# Minibinder variants against nucleoid-associated protein KGP29_04770

A phenylalanine near the target's C terminus is the lone aromatic residue in a largely helical site rich in methionine and glutamine. The target is nucleoid-associated protein KGP29_04770 from Pseudomonadota, possibly a single domain of it.

Target sequence: MDIKMLMRQAQEMQKKMQKIQEDLANQEFEGSSAGGMIKINITGAGLTKKIFIDPSLINKDEKEILEDLLIAAFNDAKKRADDGSSDTMRSATSGLQLPPGFKL

Starting binder sequence: SPSIFYILFRIVYEIFLLFLGFIRKVAAGGMSREERQAEKEKILASQRRGLEEARRAVADVPPEKRRRRLRRVRRALEALSELMEEVVELD

All structures and binding effects here are a prediction model's presumably reasonable estimates, and none has been measured. Each trial makes its replacements in the best design so far.

## Trial 1: F9W/V73L

Binder Phe9, in helix 1, lies against target Met17, Ile20, Gln21, Leu24, Met89 and Leu104, while Val73 in binder helix 3 has no steady partner. F9W/V73L is predicted to leave binding about as it is. Trp9 keeps those neighbours and hydrogen-bonds to the Met17 backbone, and Leu73 grazes Leu104. The larger ring appears to fit, but the starting design stays.

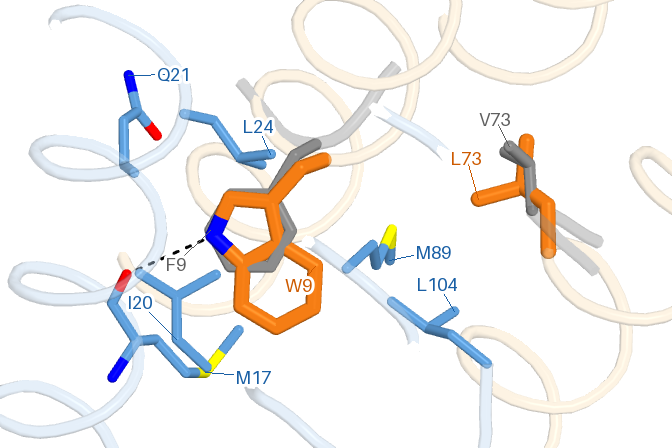
F9W/V73L, with old side chains in gray, new ones in orange, and target Met17, Ile20, Gln21, Leu24, Met89 and Leu104 in blue. These views use one predicted model apiece and draw its polar contacts as dashes; a bond that most other predictions lack is treated as absent in the text.

## Trial 2: I4P

Ile4 begins binder helix 1, touching target Asp82 and hydrogen-bonding to it through the backbone. With I4P, predicted binding improves, and the replacement is carried forward. Proline still touches Asp82 but has no backbone NH to donate. The binder's Phe5 backbone bonds to Asp82 instead and its Arg69 adds a salt bridge there, while its Ser3 loses target Ala81 and Ser85. Proline suits a helix's first turn and may settle this one against the carboxylate.

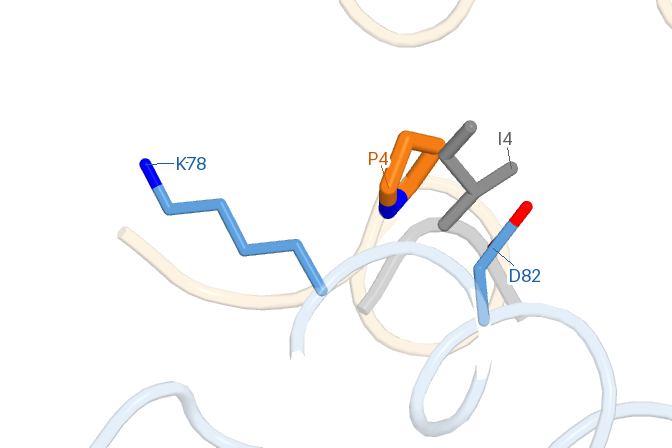
I4P beside target Lys78 and Asp82.

## Trial 3: A76L

Ala76, in binder helix 3, only brushes target Gly101. Relative to the best design so far, A76L hardly alters the modelled association and is not kept. Leucine rests against target Gly101 and Phe102, but extra contact with this loop seems to add little.

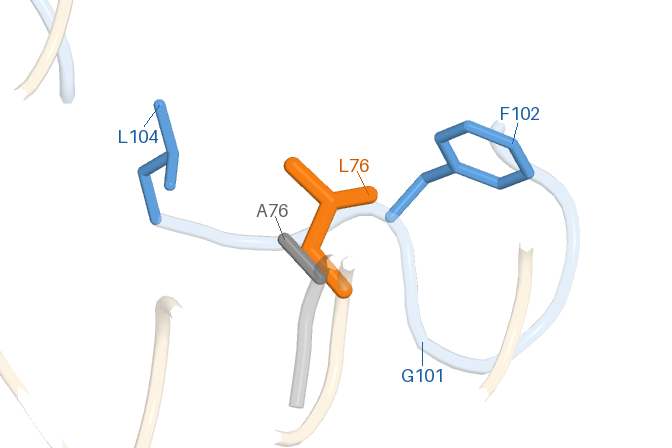
A76L beside target Gly101, Phe102 and Leu104.

## Trial 4: S3N

Ser3, in the binder's opening loop, hydrogen-bonds to the target's Gly44 backbone and touches Asp82. S3N leaves computed binding essentially unchanged, so serine stays. Asparagine preserves these contacts, reaches target Ala81 and bonds to Ser85. Either small polar residue apparently serves.

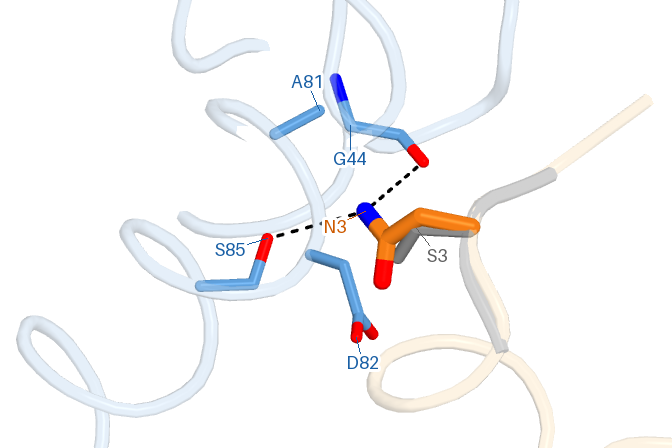
S3N with target Gly44, Ala81, Asp82 and Ser85.

## Trial 5: V26L

Val26, late in binder helix 1, meets target Ile3. With V26L, predicted binding holds steady, and valine is retained. Leucine meets the same residue, while binder Leu20 loses target Gln11. Valine probably supplies enough nonpolar surface already.

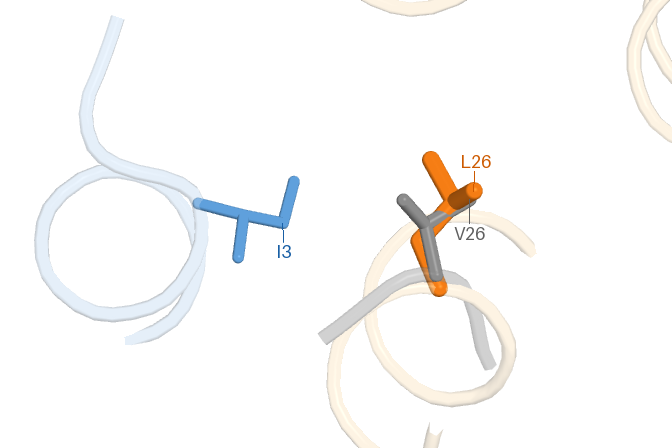
V26L next to target Ile3.

## Trial 6: Y13M

Tyr13, in binder helix 1, hydrogen-bonds to target Gln14 and lies along Met17, Gln18 and Gln21. Compared with the best design so far, Y13M makes little difference to the predicted association and is set aside. Methionine keeps only Met17 and Gln18, suggesting that the hydroxyl's bond is dispensable.

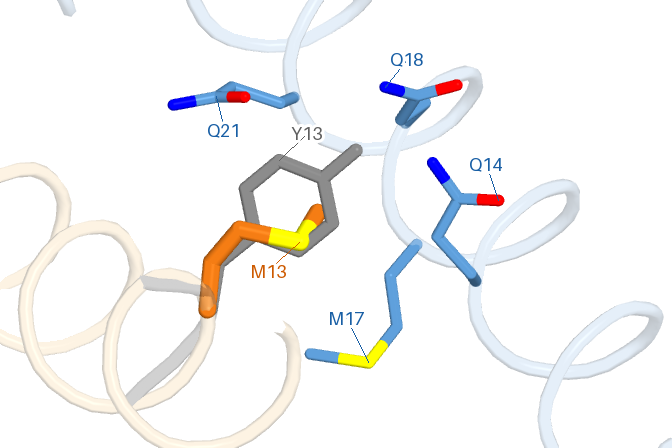
Y13M with target Gln14, Met17, Gln18 and Gln21.

## Trial 7: R10K

Arg10, in binder helix 1, makes glancing contact with target Gln21. R10K is expected to leave binding as it is and is not adopted. Lysine's contact is equally marginal, as might be expected when one long, positive side chain replaces another.

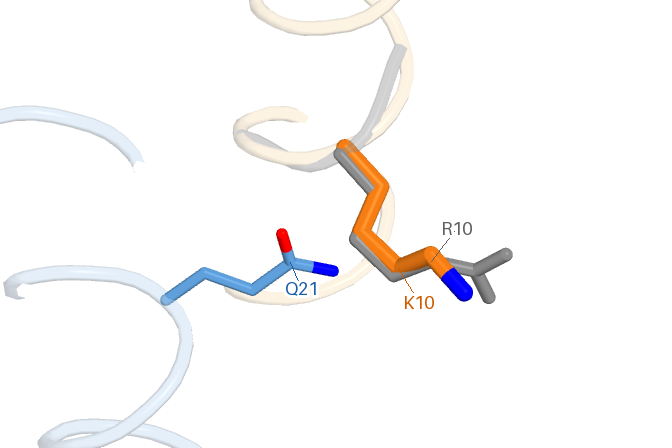
R10K near target Gln21.

## Trial 8: F16W/V26W

In binder helix 1, Phe16 nestles among target Ala10, Met13, Gln14, Met17 and Phe102, and Val26 touches target Ile3. With F16W/V26W, predicted binding weakens, and the pair is dropped. Trp16 contacts only target Met17 and Pro99. Trp26 still meets Ile3, but binder Val87 and Leu90 lose it. The bulky rings may disrupt a close fit, though neither can be blamed alone.

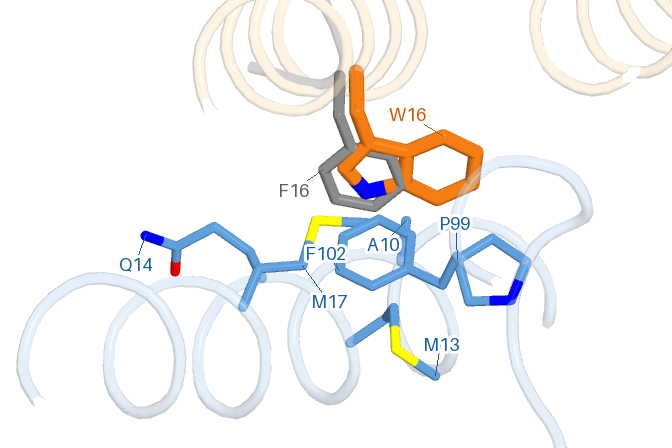
F16W among target Ala10, Met13, Gln14, Met17, Pro99 and Phe102.

## Trial 9: L17H

Leu17, midway along binder helix 1, leans on target Gln14. Against the best design so far, L17H leaves the computed association much the same, so leucine stays. Histidine hydrogen-bonds to Gln14, perhaps an even trade of nonpolar contact for a polar one.

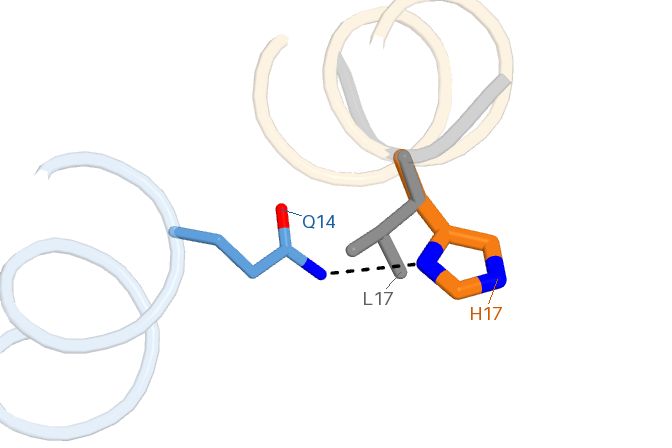
L17H beside target Gln14.

## Trial 10: R10N/V73I

Binder Arg10 in helix 1 and Val73 in helix 3 just skim target Gln21 and Leu104, respectively. R10N/V73I strengthens predicted binding, and both replacements are carried forward. Asn10 hydrogen-bonds to Gln21, while Ile73 has no steady target contact. Binder Val12, Ala79 and Val87 gain target Phe102, Gly101 and Met1, respectively, although packing against Leu104 is lost. A short amide may suit the glutamine, or isoleucine may adjust the binder's own packing; the trial cannot separate them.

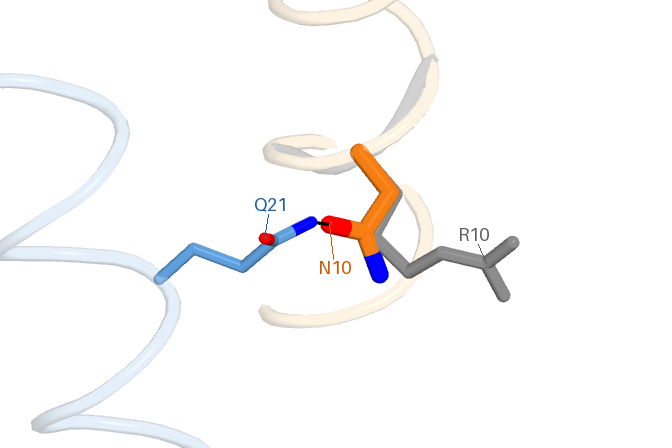
R10N beside target Gln21.

## Trial 11: P2A

Pro2, in the binder's opening loop, sits against target Ala45. With P2A, modelled binding holds steady, and proline remains. Alanine makes the same contact, so the ring seems unnecessary here.

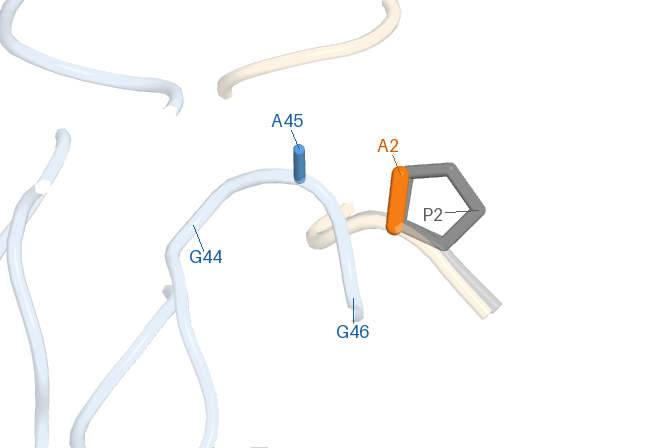
P2A with target Gly44, Ala45 and Gly46.

## Trial 12: S3Y/P4R

At the entrance to binder helix 1, Ser3 bonds to the target's Gly44 backbone, and both Ser3 and Pro4 touch target Asp82. Relative to the best design so far, S3Y/P4R greatly weakens the predicted association and is discarded. Tyr3 lies against target Ala45 and Gly46 without the Gly44 bonds. Arg4 forms a salt bridge with Asp82, but the binder's Phe5 backbone loses its bond there. Together, the replacements likely disturb backbone anchoring that the new charge pair cannot make up for.

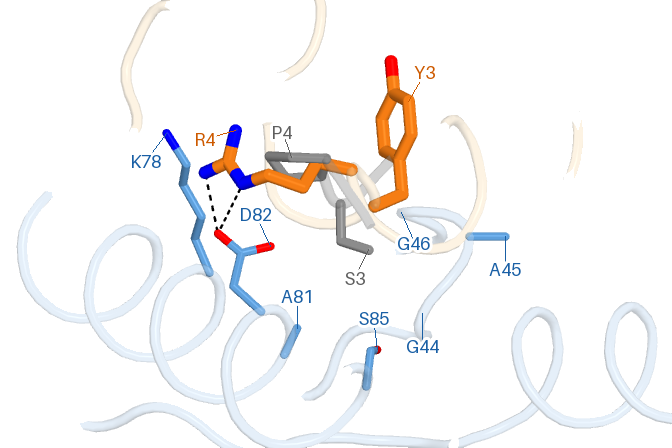
S3Y/P4R with target residues including Gly44, Ala45, Gly46 and Asp82.

## Trial 13: Y6L

Tyr6, early in binder helix 1, covers target Leu24, Ala25, Gly44 and Ala45. Y6L leaves predicted binding about where it is and is not kept. Leucine retains all but Gly44, which suggests that an aliphatic side chain can cover this patch adequately.

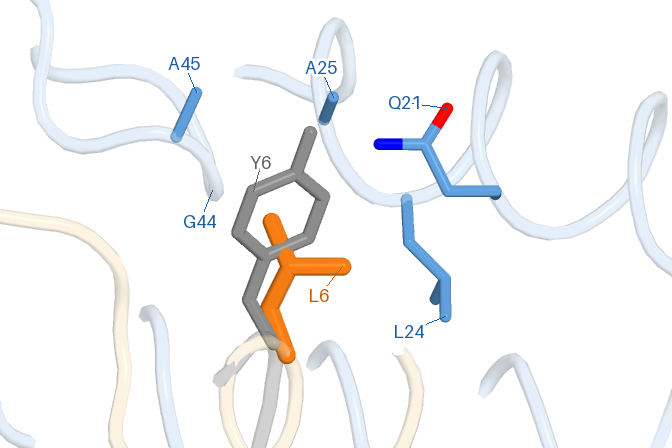
Y6L with target Gln21, Leu24, Ala25, Gly44 and Ala45.

## Trial 14: L90V

Leu90, in the binder's tail, touches target Met1 and Ile3. With L90V, computed binding stays level, and leucine is retained. The shorter valine reaches only Met1, so the tail's contact with Ile3 probably matters little.

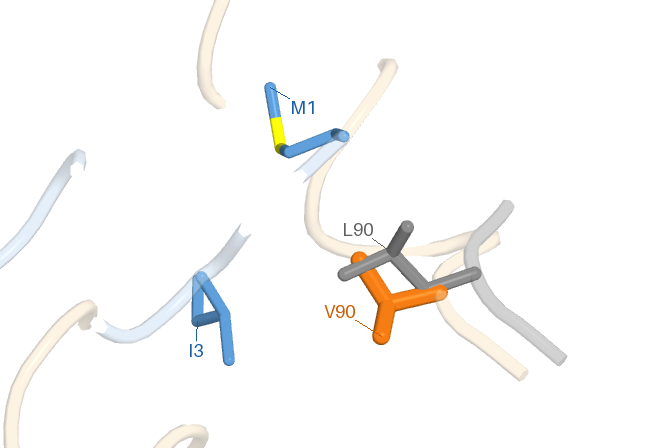
L90V near target Met1 and Ile3.

## Trial 15: L83I

Leu83, in binder helix 3, rests on target Pro100. Compared with the best design so far, L83I does not appreciably alter the modelled association and is set aside. Isoleucine also reaches target Leu6 and Pro99; the contacts do not explain why this brings no gain.

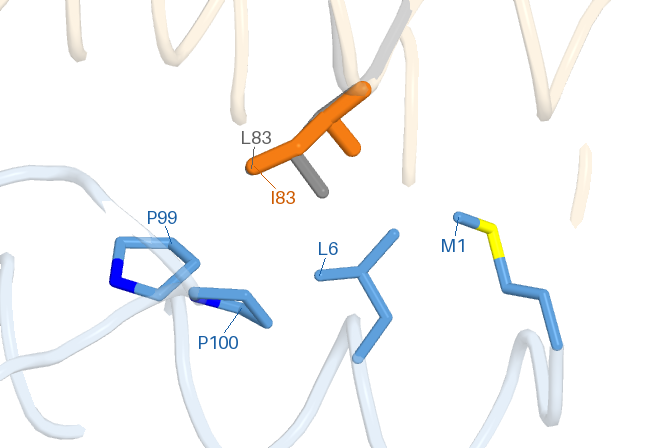
L83I with target Met1, Leu6, Pro99 and Pro100.

## Trial 16: F5V

Phe5, in the first turn of binder helix 1, contacts target Leu24, Ser85, Ser86 and Met89, and its backbone bonds to Asp82. F5V is predicted to strengthen binding and is carried forward. Valine keeps that bond and both serines. Binder Ser3 trades a hydrogen bond to target Gly44 for one to Asp82, and binder Phe19 and Leu83 gain target Pro99. The smaller side chain may let the binder seat better overall.

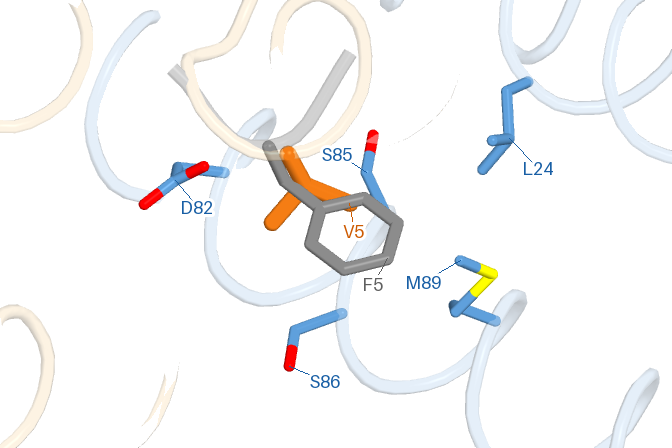
F5V among target Leu24, Asp82, Ser85, Ser86 and Met89.

## Trial 17: L20Q

Leu20, in binder helix 1, spans target Ala10, Gln11 and Gln14. With L20Q, predicted binding holds steady, and leucine stays. Glutamine touches only Gln14, so this position appears to tolerate a polar residue with less contact.

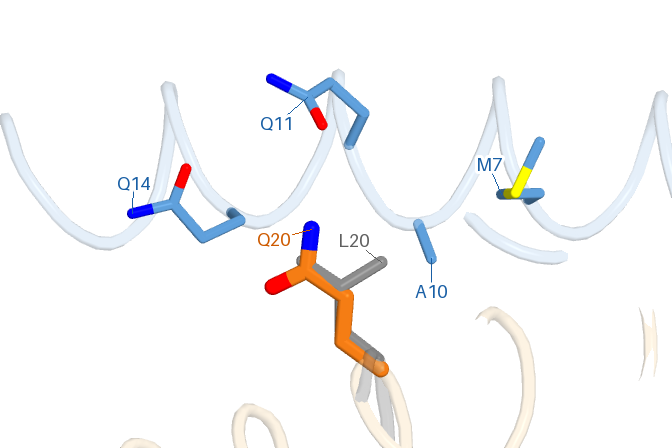
L20Q with target Met7, Ala10, Gln11 and Gln14.

## Trial 18: P4I/A79S

Binder Pro4 touches target Asp82, and Ala79 in binder helix 3 grazes target Gly101 and Phe102. Relative to the best design so far, P4I/A79S weakens the computed association and is dropped. Ser79 lies against target Phe102 and Lys103, bonding to the latter's backbone. The Ile4 backbone bonds to Asp82, but binder Ser3 and Val5 stop doing so. Given trial 2, losing proline is the likely cause, though A79S may contribute.

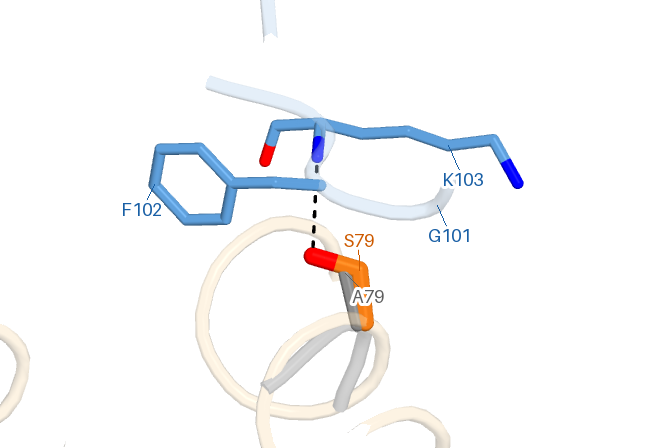
A79S beside target Gly101, Phe102 and Lys103.

## Trial 19: I23V

Ile23, in binder helix 1, fits against target Ile3, Leu6 and Met7. I23V leaves expected binding much as it is and is not adopted. Valine loses Ile3, while binder Phe19 picks up Leu6, possibly compensating.

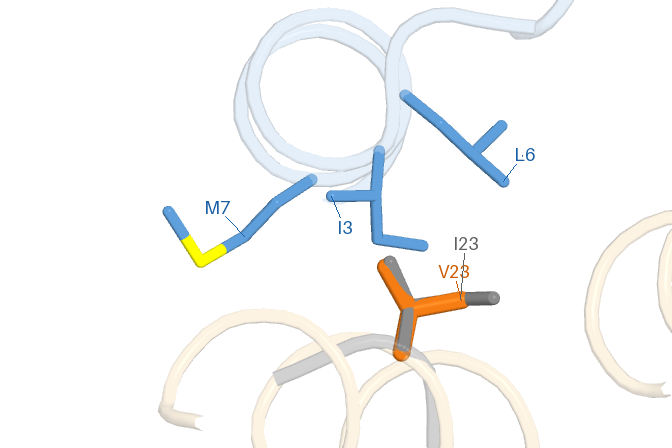
I23V with target Ile3, Leu6 and Met7.

## The design with I4P/F5V/R10N/V73I

The best design overall comes from trial 16. It is predicted to bind far better than the starting design, and its interface is modelled with confidence.

Final binder sequence: SPSPVYILFNIVYEIFLLFLGFIRKVAAGGMSREERQAEKEKILASQRRGLEEARRAVADVPPEKRRRRLRRIRRALEALSELMEEVVELD

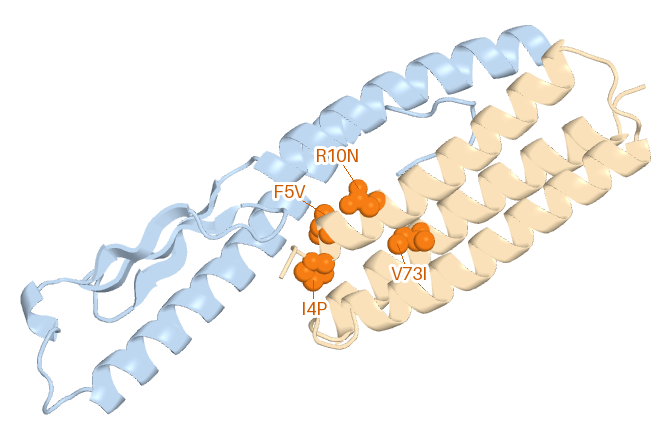
The whole final complex, with the target in pale blue, the binder in pale orange and the I4P/F5V/R10N/V73I side chains as orange spheres.

## What this target wants from a binder

The predictions favor a compact start to helix 1 that offers hydrogen bonds to target Gly44 and Asp82. In the binder, this means a small polar residue at position 3, proline at 4 and valine rather than phenylalanine at 5. Binder Lys65 and Arg69 add positive charge opposite target Asp83 and Asp82.

Further along, the favored binder presents a mostly hydrophobic face. Its Phe9 and Phe16 lie against the methionine-rich surface around target Met17, its Val12, Phe16, Ala76 and Leu80 gather around target Phe102, and its Ile23, Val26 and Val87 cover target Ile3. Binder Asn10, which bonds to target Gln21, is favored together with Ile73. Binder positions 6, 13, 17, 20 and 23 each tolerate the alternative tried.

The predictions disfavor large residues together at binder positions 3 and 4, paired tryptophans at 16 and 26, and giving up Pro4. Added contact alone, as at positions 76 and 83, does not improve predicted binding.